# Tuning a minibinder against a Rhodobacterales acyl-CoA thioesterase

The target, an acyl-CoA thioesterase from Rhodobacterales: MDDSSPLHLLEIAISFGDCDPAGIVYYPNYFRWFDRCFHSYVAARHGGHDALRRALQSRGLGLVSASGRFRTPGLEGELLRVEMRAVNWSKRTMTLGYIARVGERVVIEGEEVRAIFVEDGAGGIRAGSMEPFREMVDG

The starting binder, 67 residues long: MDSSPEYSFEKIGKDAELRIDASKNPKLFDLIMNGGNSEETREEVKRLQKKEMKKQGLEEHLPYFFR

A model of the two together, with the target as the first chain:
């Protein structure tokens, strides 16, 4: 077991409304919870979306892809810990790693790829450099 | 051109992996990320999911998260 604190933590009390009729989490909710965990992480460090957009001189942060490796089902009534465990930077993307667990039982391992979108001078949108965002997060 | 599937299901040992890509299937991606939990959205996600699983020959091997 990794004793280090996660980079960020989101706790979810899994409700009936989060589940399918069999009492198992409706799986899109895991990806929405990863996304919420990321935005909570950013908000905790930068005070809000508009401040971040101005600081990055960007149109925003966007999710390019997401994946999940399903280990065990999440069930109604469980307290799910959504842990952001890793951030890996490239020039134009960041890759985030997540573990969601109930106690020591791993439910899902997640991955996200995100980019910063900027205007390209012709009215279009392109991926911008992650370096300013990395400096804000790590600095 | 060979690229990753828009919505794929892949068995890795005893586990299952699902990958979604915003550029390859934006409608399904949007339903998964932003569609909410309405009965209409759940049925559409389930339908598209089952179609993809059947295409990949995985229907009889469904993991817990599809119930």
């Amino acid at each position: 077991m990794d004793d280090s604190s996660p980079l960020h933590l989101l706790e979810i009390a899994i409700s009936f409304g989060d589940c399918d009729p069999a009492g198992i989490v409706y799986y899109p909710n895991y990806f929405r919870w990863f996304d919420r965990c990321f935005h909570s992480y950013v908000a905790a460090r930068h005070g809000g979306h508009d401040a971040l957009r101005r600081a990055l001189q960007s149109r925003g942060l966007g999710l390019v892809s997401a994946s999940g490796r399903f280990r065990t089902p999440g069930l109604e009534g469980e307290l799910l810990r959504v842990e952001m465990r890793a951030v890996n930077w490239s020039k134009r993307t960041m890759t985030l790693g997540y573990i969601a667990r109930v106690g020591e039982r791993v439910v899902i391992e997640g991955e996200e790829v995100r980019a910063i979108f900027v205007e390209d001078g012709a009215g279009g949108i392109r991926a911008g450099s992650m370096e300013p965002f990395r400096e804000m997060v790590d600095g | 051109m060979d690229s990753s599937p828009e919505y794929s299901f892949e068995k890795i040992g005893k586990d299952a992996e699902l990958r979604i890509d915003a550029s390859k299937n934006p409608k399904l991606f949007d339903l998964i990320m932003n569609g909410g939990n309405s009965e209409e959205t759940r049925e559409e996600v389930k339908r598209l999911q089952k179609k993809e699983m059947k295409k990949q020959g995985l229907e009889e091997h469904l993991p817990y998260f599809f119930r």

The site combines an exposed strand edge, in the target's Leu63 to Arg71 stretch, with a neighboring surface of loops and helices that presents Tyr26, Tyr27, Pro28, Phe31 and Arg32. The binder's second strand pairs with that edge through backbone hydrogen bonds, while its helices and loops cover the adjoining surface.

Every structure here is a computed model, and every gain, loss or tie is an estimate rather than a measurement. Each trial mutates the best binder so far, called the parent, and is compared with it.

## Trial 1: Y7F + I32V

What happens when two binder side chains are trimmed? Tyr7, in the first strand, has no lasting contact with the target. Ile32, in the first helix, rests against the target's Tyr27, Pro28 and Phe31, and its backbone hydrogen-bonds to the target's Arg32.

Result: Predicted binding is improved, and this becomes the parent. Val32 gives up Tyr27 but keeps the other contacts, while Phe7 stays off the interface. The binder's Ala22 now leans on the target's Val64, and its Asn37 bonds to the target's Gly17 backbone. The smaller valine may let the binder settle closer, though neither mutation is tested alone.

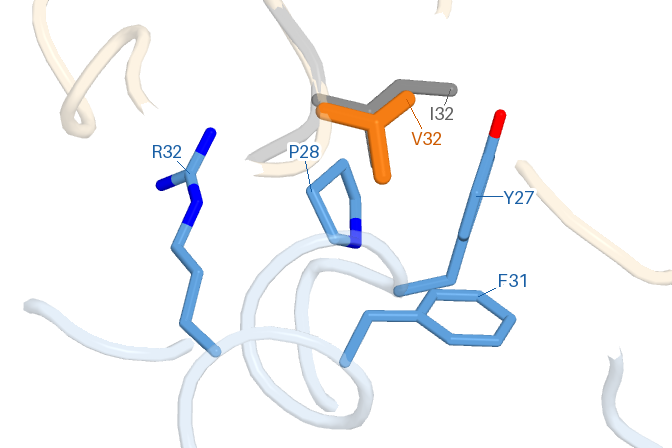
I32V beside the target's Tyr27, Pro28, Phe31 and Arg32, with the old side chain in gray, the new one in orange and target residues in blue. In every panel, a dashed line is a polar contact in that particular model; the text follows the consensus of the predictions, so the two can differ.

## Trial 2: L18F + N37Q

How do larger relatives of two interface residues fare? The binder's Leu18, on the pairing strand, touches the target's Tyr27, Phe31 and Phe70 and shares backbone hydrogen bonding with Gly68. Its loop residue Asn37 lies against the target's Tyr26 and bonds to Asn29, Arg32 and the Gly17 backbone.

Result: The pair is predicted to be deleterious. Phe18 keeps leucine's contacts, but Gln37 holds only the target's Asn29, and the binder's Val32 loses its bond to Arg32. Glutamine may be too long for this polar network, although Phe18 could share the blame.

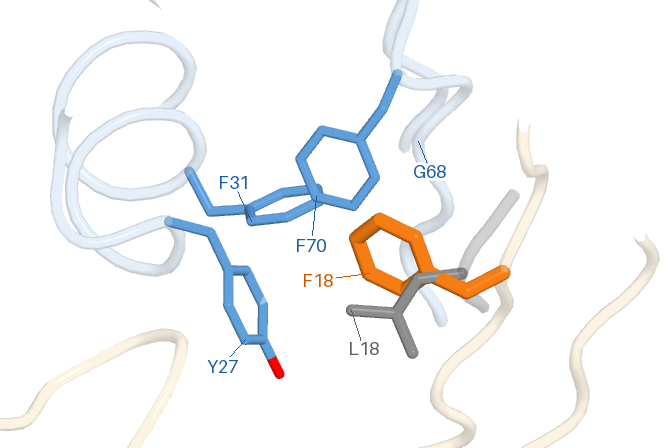
L18F among the target's Tyr27, Phe31, Gly68 and Phe70.

## Trial 3: R19M + R42N

What if two binder arginines give way to neutral residues? Arg19, on the pairing strand, touches the target's Ser67 and forms a salt bridge with Glu111. Arg42, in the second helix, lies against the target's Tyr26 and bonds to the backbone of Gly17 and Cys19.

Result: Predicted binding is sharply reduced, and the variant cannot be placed reliably. Methionine cannot make a salt bridge, and asparagine lacks arginine's reach, so either loss could be responsible.

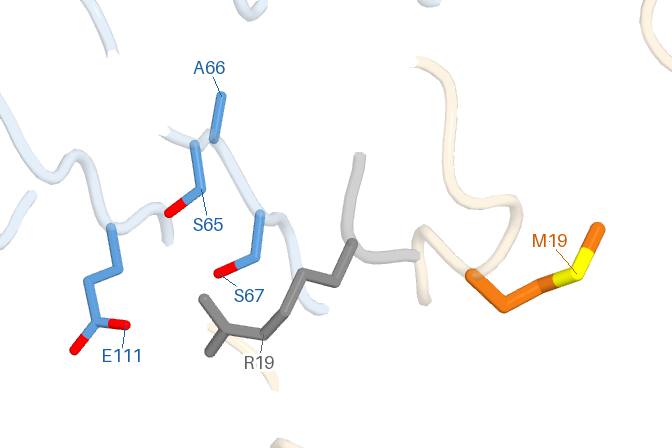
R19M, laid onto the parent's pose, near the target's Ser65, Ala66, Ser67 and Glu111.

## Trial 4: L18F + R42Y

Do aromatic rings suit these two binder positions? Leu18 sits among the target's Tyr27, Phe31 and Phe70, while Arg42 reaches past Tyr26 to the Gly17 and Cys19 backbone.

Result: This combination is predicted to be strongly deleterious, with no trustworthy model of the complex. L18F still allowed a pose in trial 2, so suspicion falls on Tyr42, which cannot match arginine's charge and hydrogen-bond donors. That remains an inference.

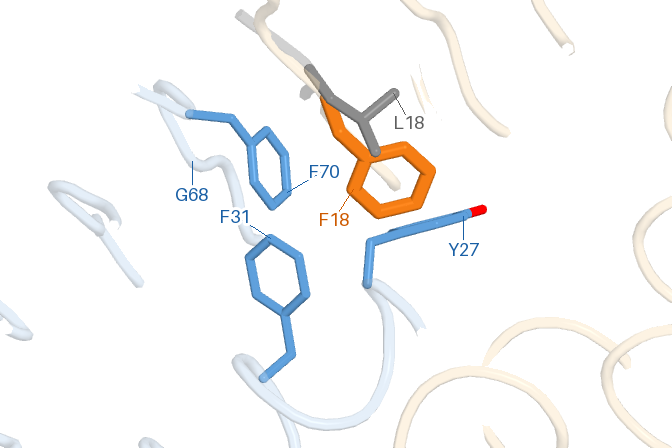
L18F with the target's Tyr27, Phe31, Gly68 and Phe70.

## Trial 5: V45A

What does shrinking the binder's Val45 do? This second-helix residue only grazes the target's Tyr26, Tyr27 and Pro28.

Result: Predicted binding is greatly reduced, and no dependable pose emerges. Such light contacts do not explain the drop. Valine may fill a space that supports the binder's own helices at the interface.

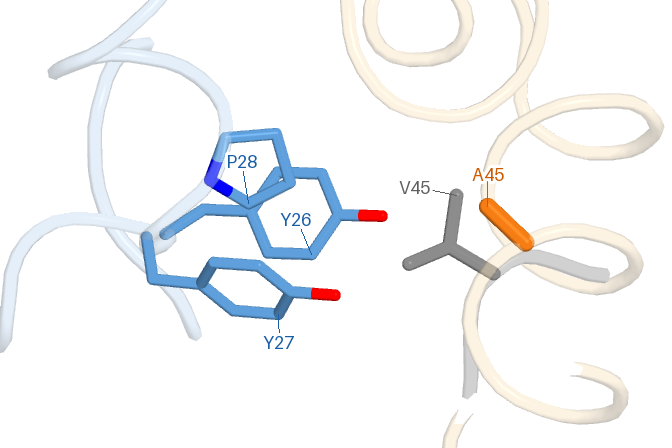
V45A near the target's Tyr26, Tyr27 and Pro28.

## Trial 6: N37I + R67M

Can hydrophobic side chains stand in for polar ones in the binder's loops? Asn37 bonds to the target's Gly17, Asn29 and Arg32. Arg67, the binder's last residue, touches the target's Ala22 and Ile24, and its backbone bonds to Asp20.

Result: The mutations are predicted to be highly deleterious, leaving the binder's position uncertain. Isoleucine has no side-chain hydrogen bonds to offer, which makes it a plausible cause, but Met67 cannot be cleared.

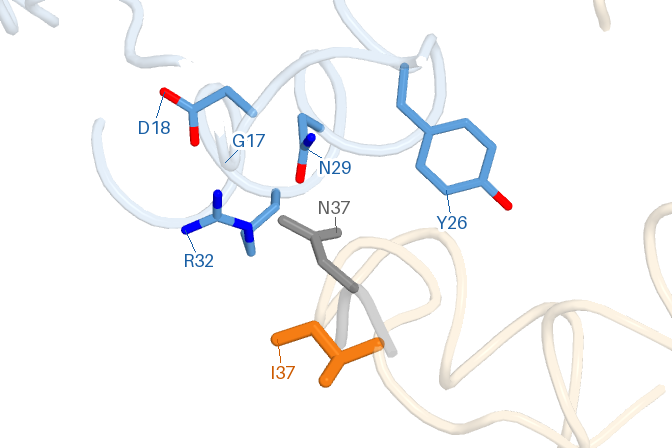
N37I beside the target's Gly17, Asp18, Tyr26, Asn29 and Arg32.

## Trial 7: R67H

How does histidine fare at the binder's C terminus? It replaces the arginine that contacts the target's Asp20, Ala22 and Ile24.

Result: R67H is predicted to be beneficial and is carried forward. His67 keeps the backbone bond to Asp20 and the contact with Ile24, but no longer rests on the target's Ala22. No added contact explains the gain; a compact ring may simply fit this loop better than a long, flexible chain.

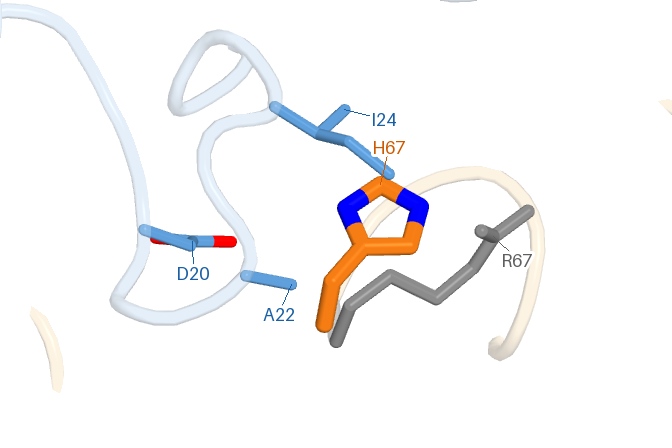
R67H next to the target's Asp20, Ala22 and Ile24.

## Trial 8: L18F + N37S

What about a shorter polar residue at binder position 37, together with phenylalanine at 18? In this parent, Leu18 touches the target's Tyr27 and Phe70, and Asn37 still links Gly17, Tyr26, Asn29 and Arg32.

Result: Predicted binding is reduced by a wide margin, and the binder shifts. Ser37 has no stable contact, Phe18 trades Phe70 for Phe31, and the binder's Val32 leaves the target's Tyr27 and Pro28. New contacts from the binder's Lys46 and Tyr64 do not compensate. Asparagine's length and amide both seem to matter, though each replacement comes with a second mutation.

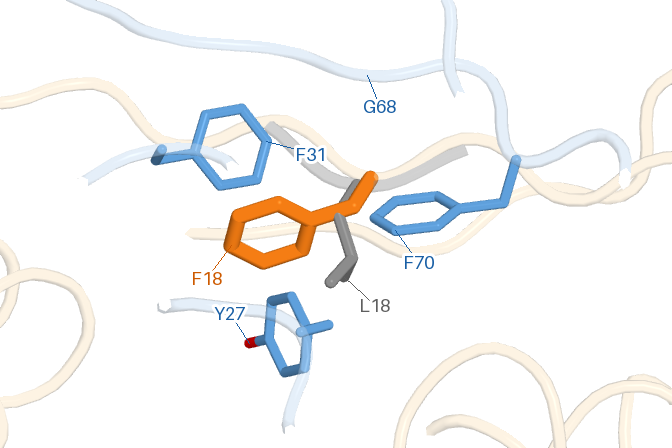
L18F alongside the target's Tyr27, Phe31, Gly68 and Phe70.

## Trial 9: I20Y

How does the pairing strand respond to tyrosine at position 20? The binder's Ile20 engages the target through backbone hydrogen bonding with Ala66.

Result: This single mutation is predicted to be strongly deleterious. The backbone pairing survives, but the pose moves: the binder's Val32, Asn37 and His67 lose contact with the target's Tyr27, Gly17 and Ile24, respectively. The bulky ring probably cannot fit without displacing the binder.

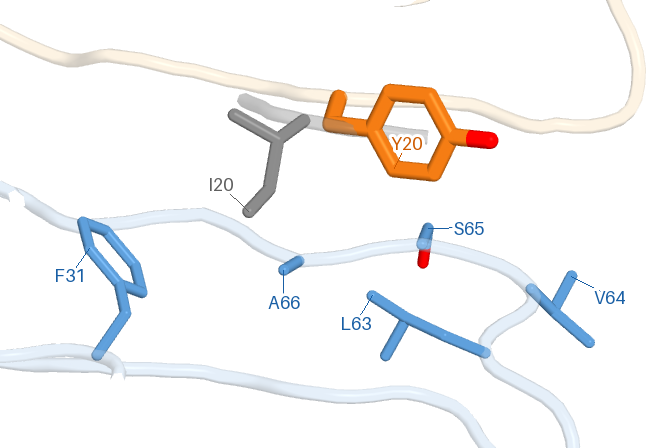
I20Y near the target's Phe31, Leu63, Val64, Ser65 and Ala66.

## Trial 10: A16P + E17I

What do proline and isoleucine do near the start of the pairing strand? The binder's Ala16 pairs with the backbone of the target's Phe70, and its Glu17 lies against the target's Arg69.

Result: Predicted binding is improved, giving a new parent. Both contacts persist, so the contacts alone offer no explanation. Proline can still accept a hydrogen bond through its carbonyl while restricting the backbone, and isoleucine favors strands. Either might help hold the strand in its bound shape.

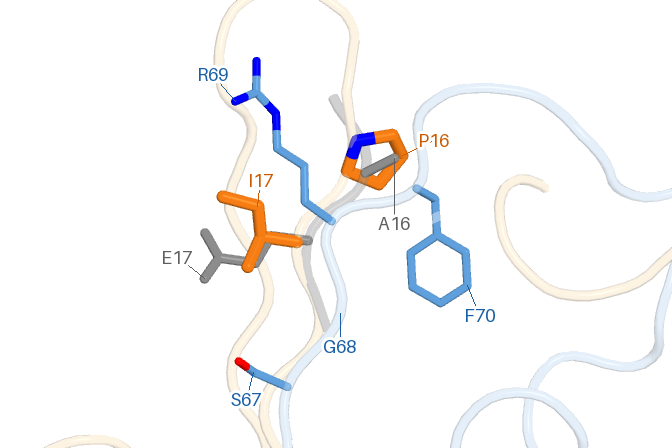
A16P and E17I along the target's Ser67, Gly68, Arg69 and Phe70.

## Trial 11: D15S + S23K

What follows from making the binder more positive? Its Asp15, on the pairing strand, forms salt bridges with the target's Arg69 and Arg71. Its loop residue Ser23 has no regular partner on the target.

Result: Predicted binding is reduced. Ser15 touches Arg69 and hydrogen-bonds to Arg71, but the salt bridges are gone, and Lys23 gains nothing. The binder's His67 also loses a backbone bond that it makes to the target's Ala22 in the parent. The missing negative charge is the likelier cause.

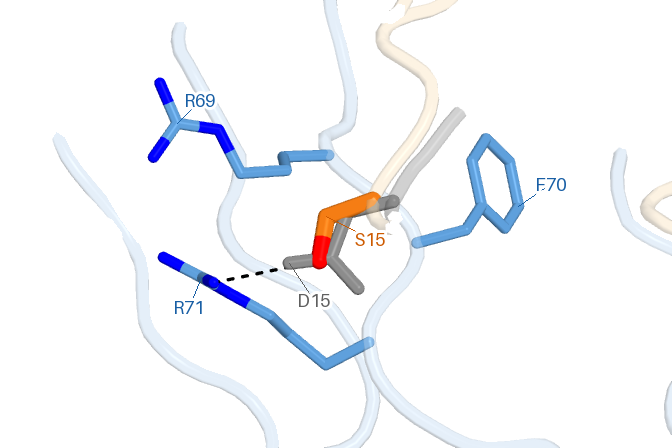
D15S facing the target's Arg69, Phe70 and Arg71.

## Trial 12: P5L + H61Y

Do mutations away from the interface register? Neither the binder's Pro5, in the opening loop, nor its His61, in the third helix, consistently touches the target.

Result: Predicted binding is essentially unchanged, and the parent stays. Leu5 and Tyr61 make no steady contacts either, which fits the neutral outcome.

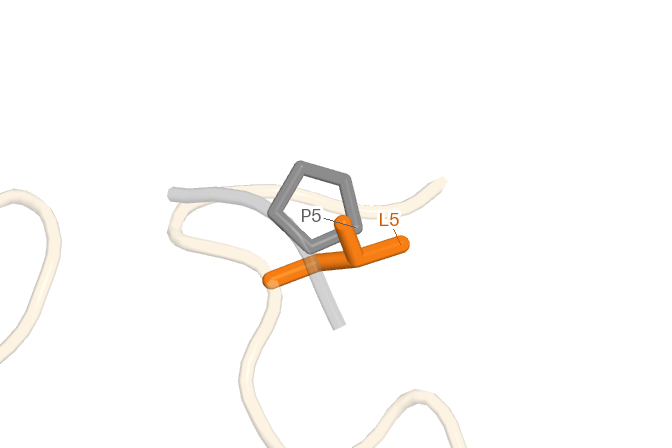
P5L, with no target residue close enough to be drawn.

## Trial 13: V45I + Q56L

How does the binder's second helix take more hydrophobic residues? Val45 brushes the target's Tyr26, Tyr27 and Pro28, while Gln56 has no stable target contact.

Result: These mutations are predicted to be deleterious. Ile45 adds only a faint touch on the target's Arg32, and Leu56 stays clear. The contacts give no obvious reason, though position 45 may be sensitive to size in both directions.

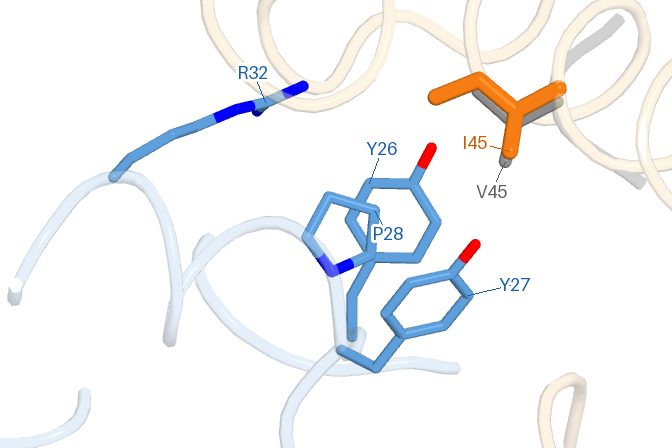
V45I near the target's Tyr26, Tyr27, Pro28 and Arg32.

## Trial 14: F9G + V45I

What if isoleucine at 45 comes with glycine in the binder's first strand? Phe9 has no sustained target contact, and Val45 only skims Tyr26, Tyr27 and Pro28.

Result: Predicted binding is reduced, even though Ile45 now presses on the target's Tyr27 and Pro28. The binder's Ile20 and Asp21 gain contacts with Ala66 and Ser65, while its Ala22 leaves the target's Val64. Gly9 stays off the target but may loosen the binder's fold, so the cause is ambiguous.

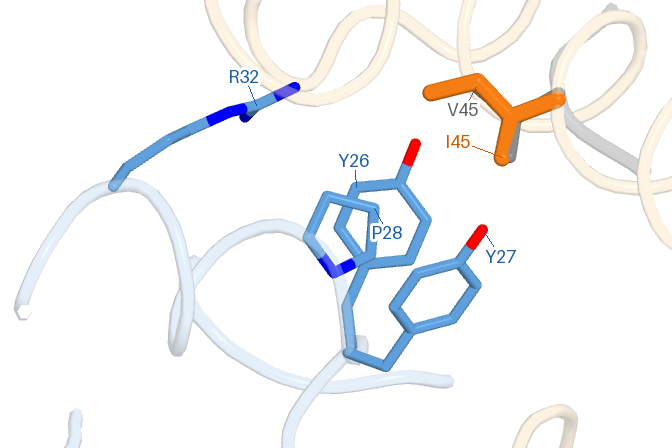
V45I with the target's Tyr26, Tyr27, Pro28 and Arg32.

## Trial 15: P5L + V45I

How do these two mutations behave together? The binder's Pro5 is off the interface, and its Val45 sits lightly by the target's Tyr26, Tyr27 and Pro28.

Result: The pair is predicted to be deleterious. Leu5 finds no partner, and Ile45 merely grazes the same residues plus Arg32. Since P5L was part of a neutral pair, V45I is the probable cause. With alanine also disfavored, valine seems to be the best-fitting size.

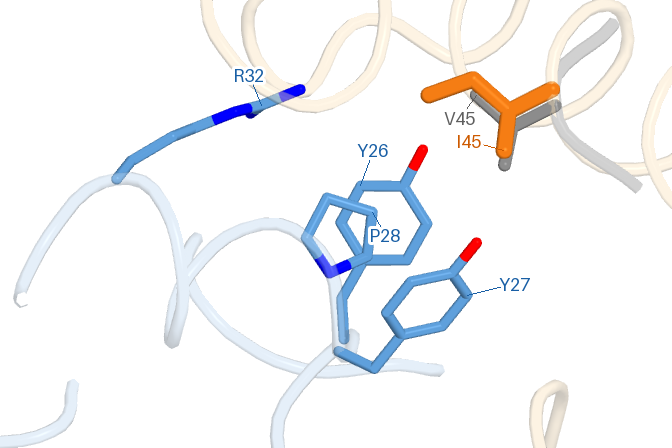
V45I beside the target's Tyr26, Tyr27, Pro28 and Arg32.

## Trial 16: D15S

What does D15S do alone? The binder's Asp15 is salt-bridged to the target's Arg69 and Arg71.

Result: Predicted binding is reduced, with the same contact changes as in trial 11, so S23K is not needed for the loss. A neutral hydroxyl apparently cannot replace a carboxylate beside these arginines.

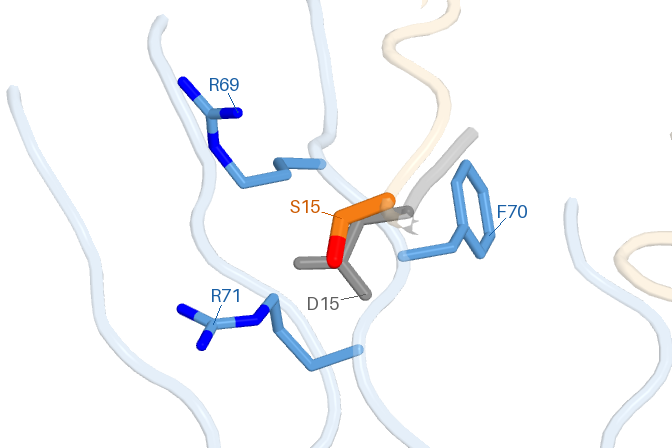
D15S near the target's Arg69, Phe70 and Arg71.

## The final design

The best design is the one from trial 10, carrying Y7F + A16P + E17I + I32V + R67H. Its predicted binding is greatly improved over the start, and its interface is modelled with confidence.

Final sequence: MDSSPEFSFEKIGKDPILRIDASKNPKLFDLVMNGGNSEETREEVKRLQKKEMKKQGLEEHLPYFFH

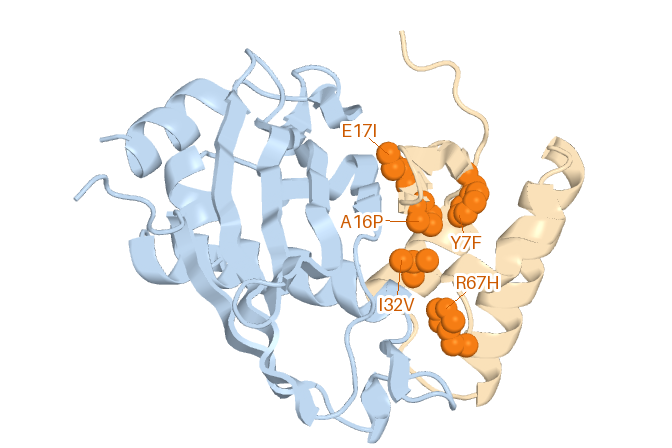
The final complex, with the target in pale blue, the binder in pale orange and the side chains that differ from the start as orange spheres.

## What this target wants

The predictions favor a binder strand that pairs with the target's Val64 to Phe70 edge through positions 16, 18, 20 and 22. Along it, they favor a negative Asp15 facing Arg69 and Arg71, and the best design keeps a positive Arg19 facing Glu111. Pro16 and Ile17 are favored as a pair.

The target's Tyr27, Pro28, Phe31 and Phe70 suit moderately sized hydrophobic residues, such as the binder's Leu18 and Val32, with valine preferred at 45. Its Phe29, Met33, Gln49, Phe65 and Phe66 also line the interface but go untested. Around the target's Gly17 to Asp20 stretch, the models favor polar side chains of suitable reach: Asn37, Arg42 and a terminal His67.

The predictions argue against tyrosine at binder position 20, serine at 15, and alanine or isoleucine at 45. Phenylalanine at 18 and replacements at 19, 37 and 42 also look best avoided, though these are only ever tested in combination.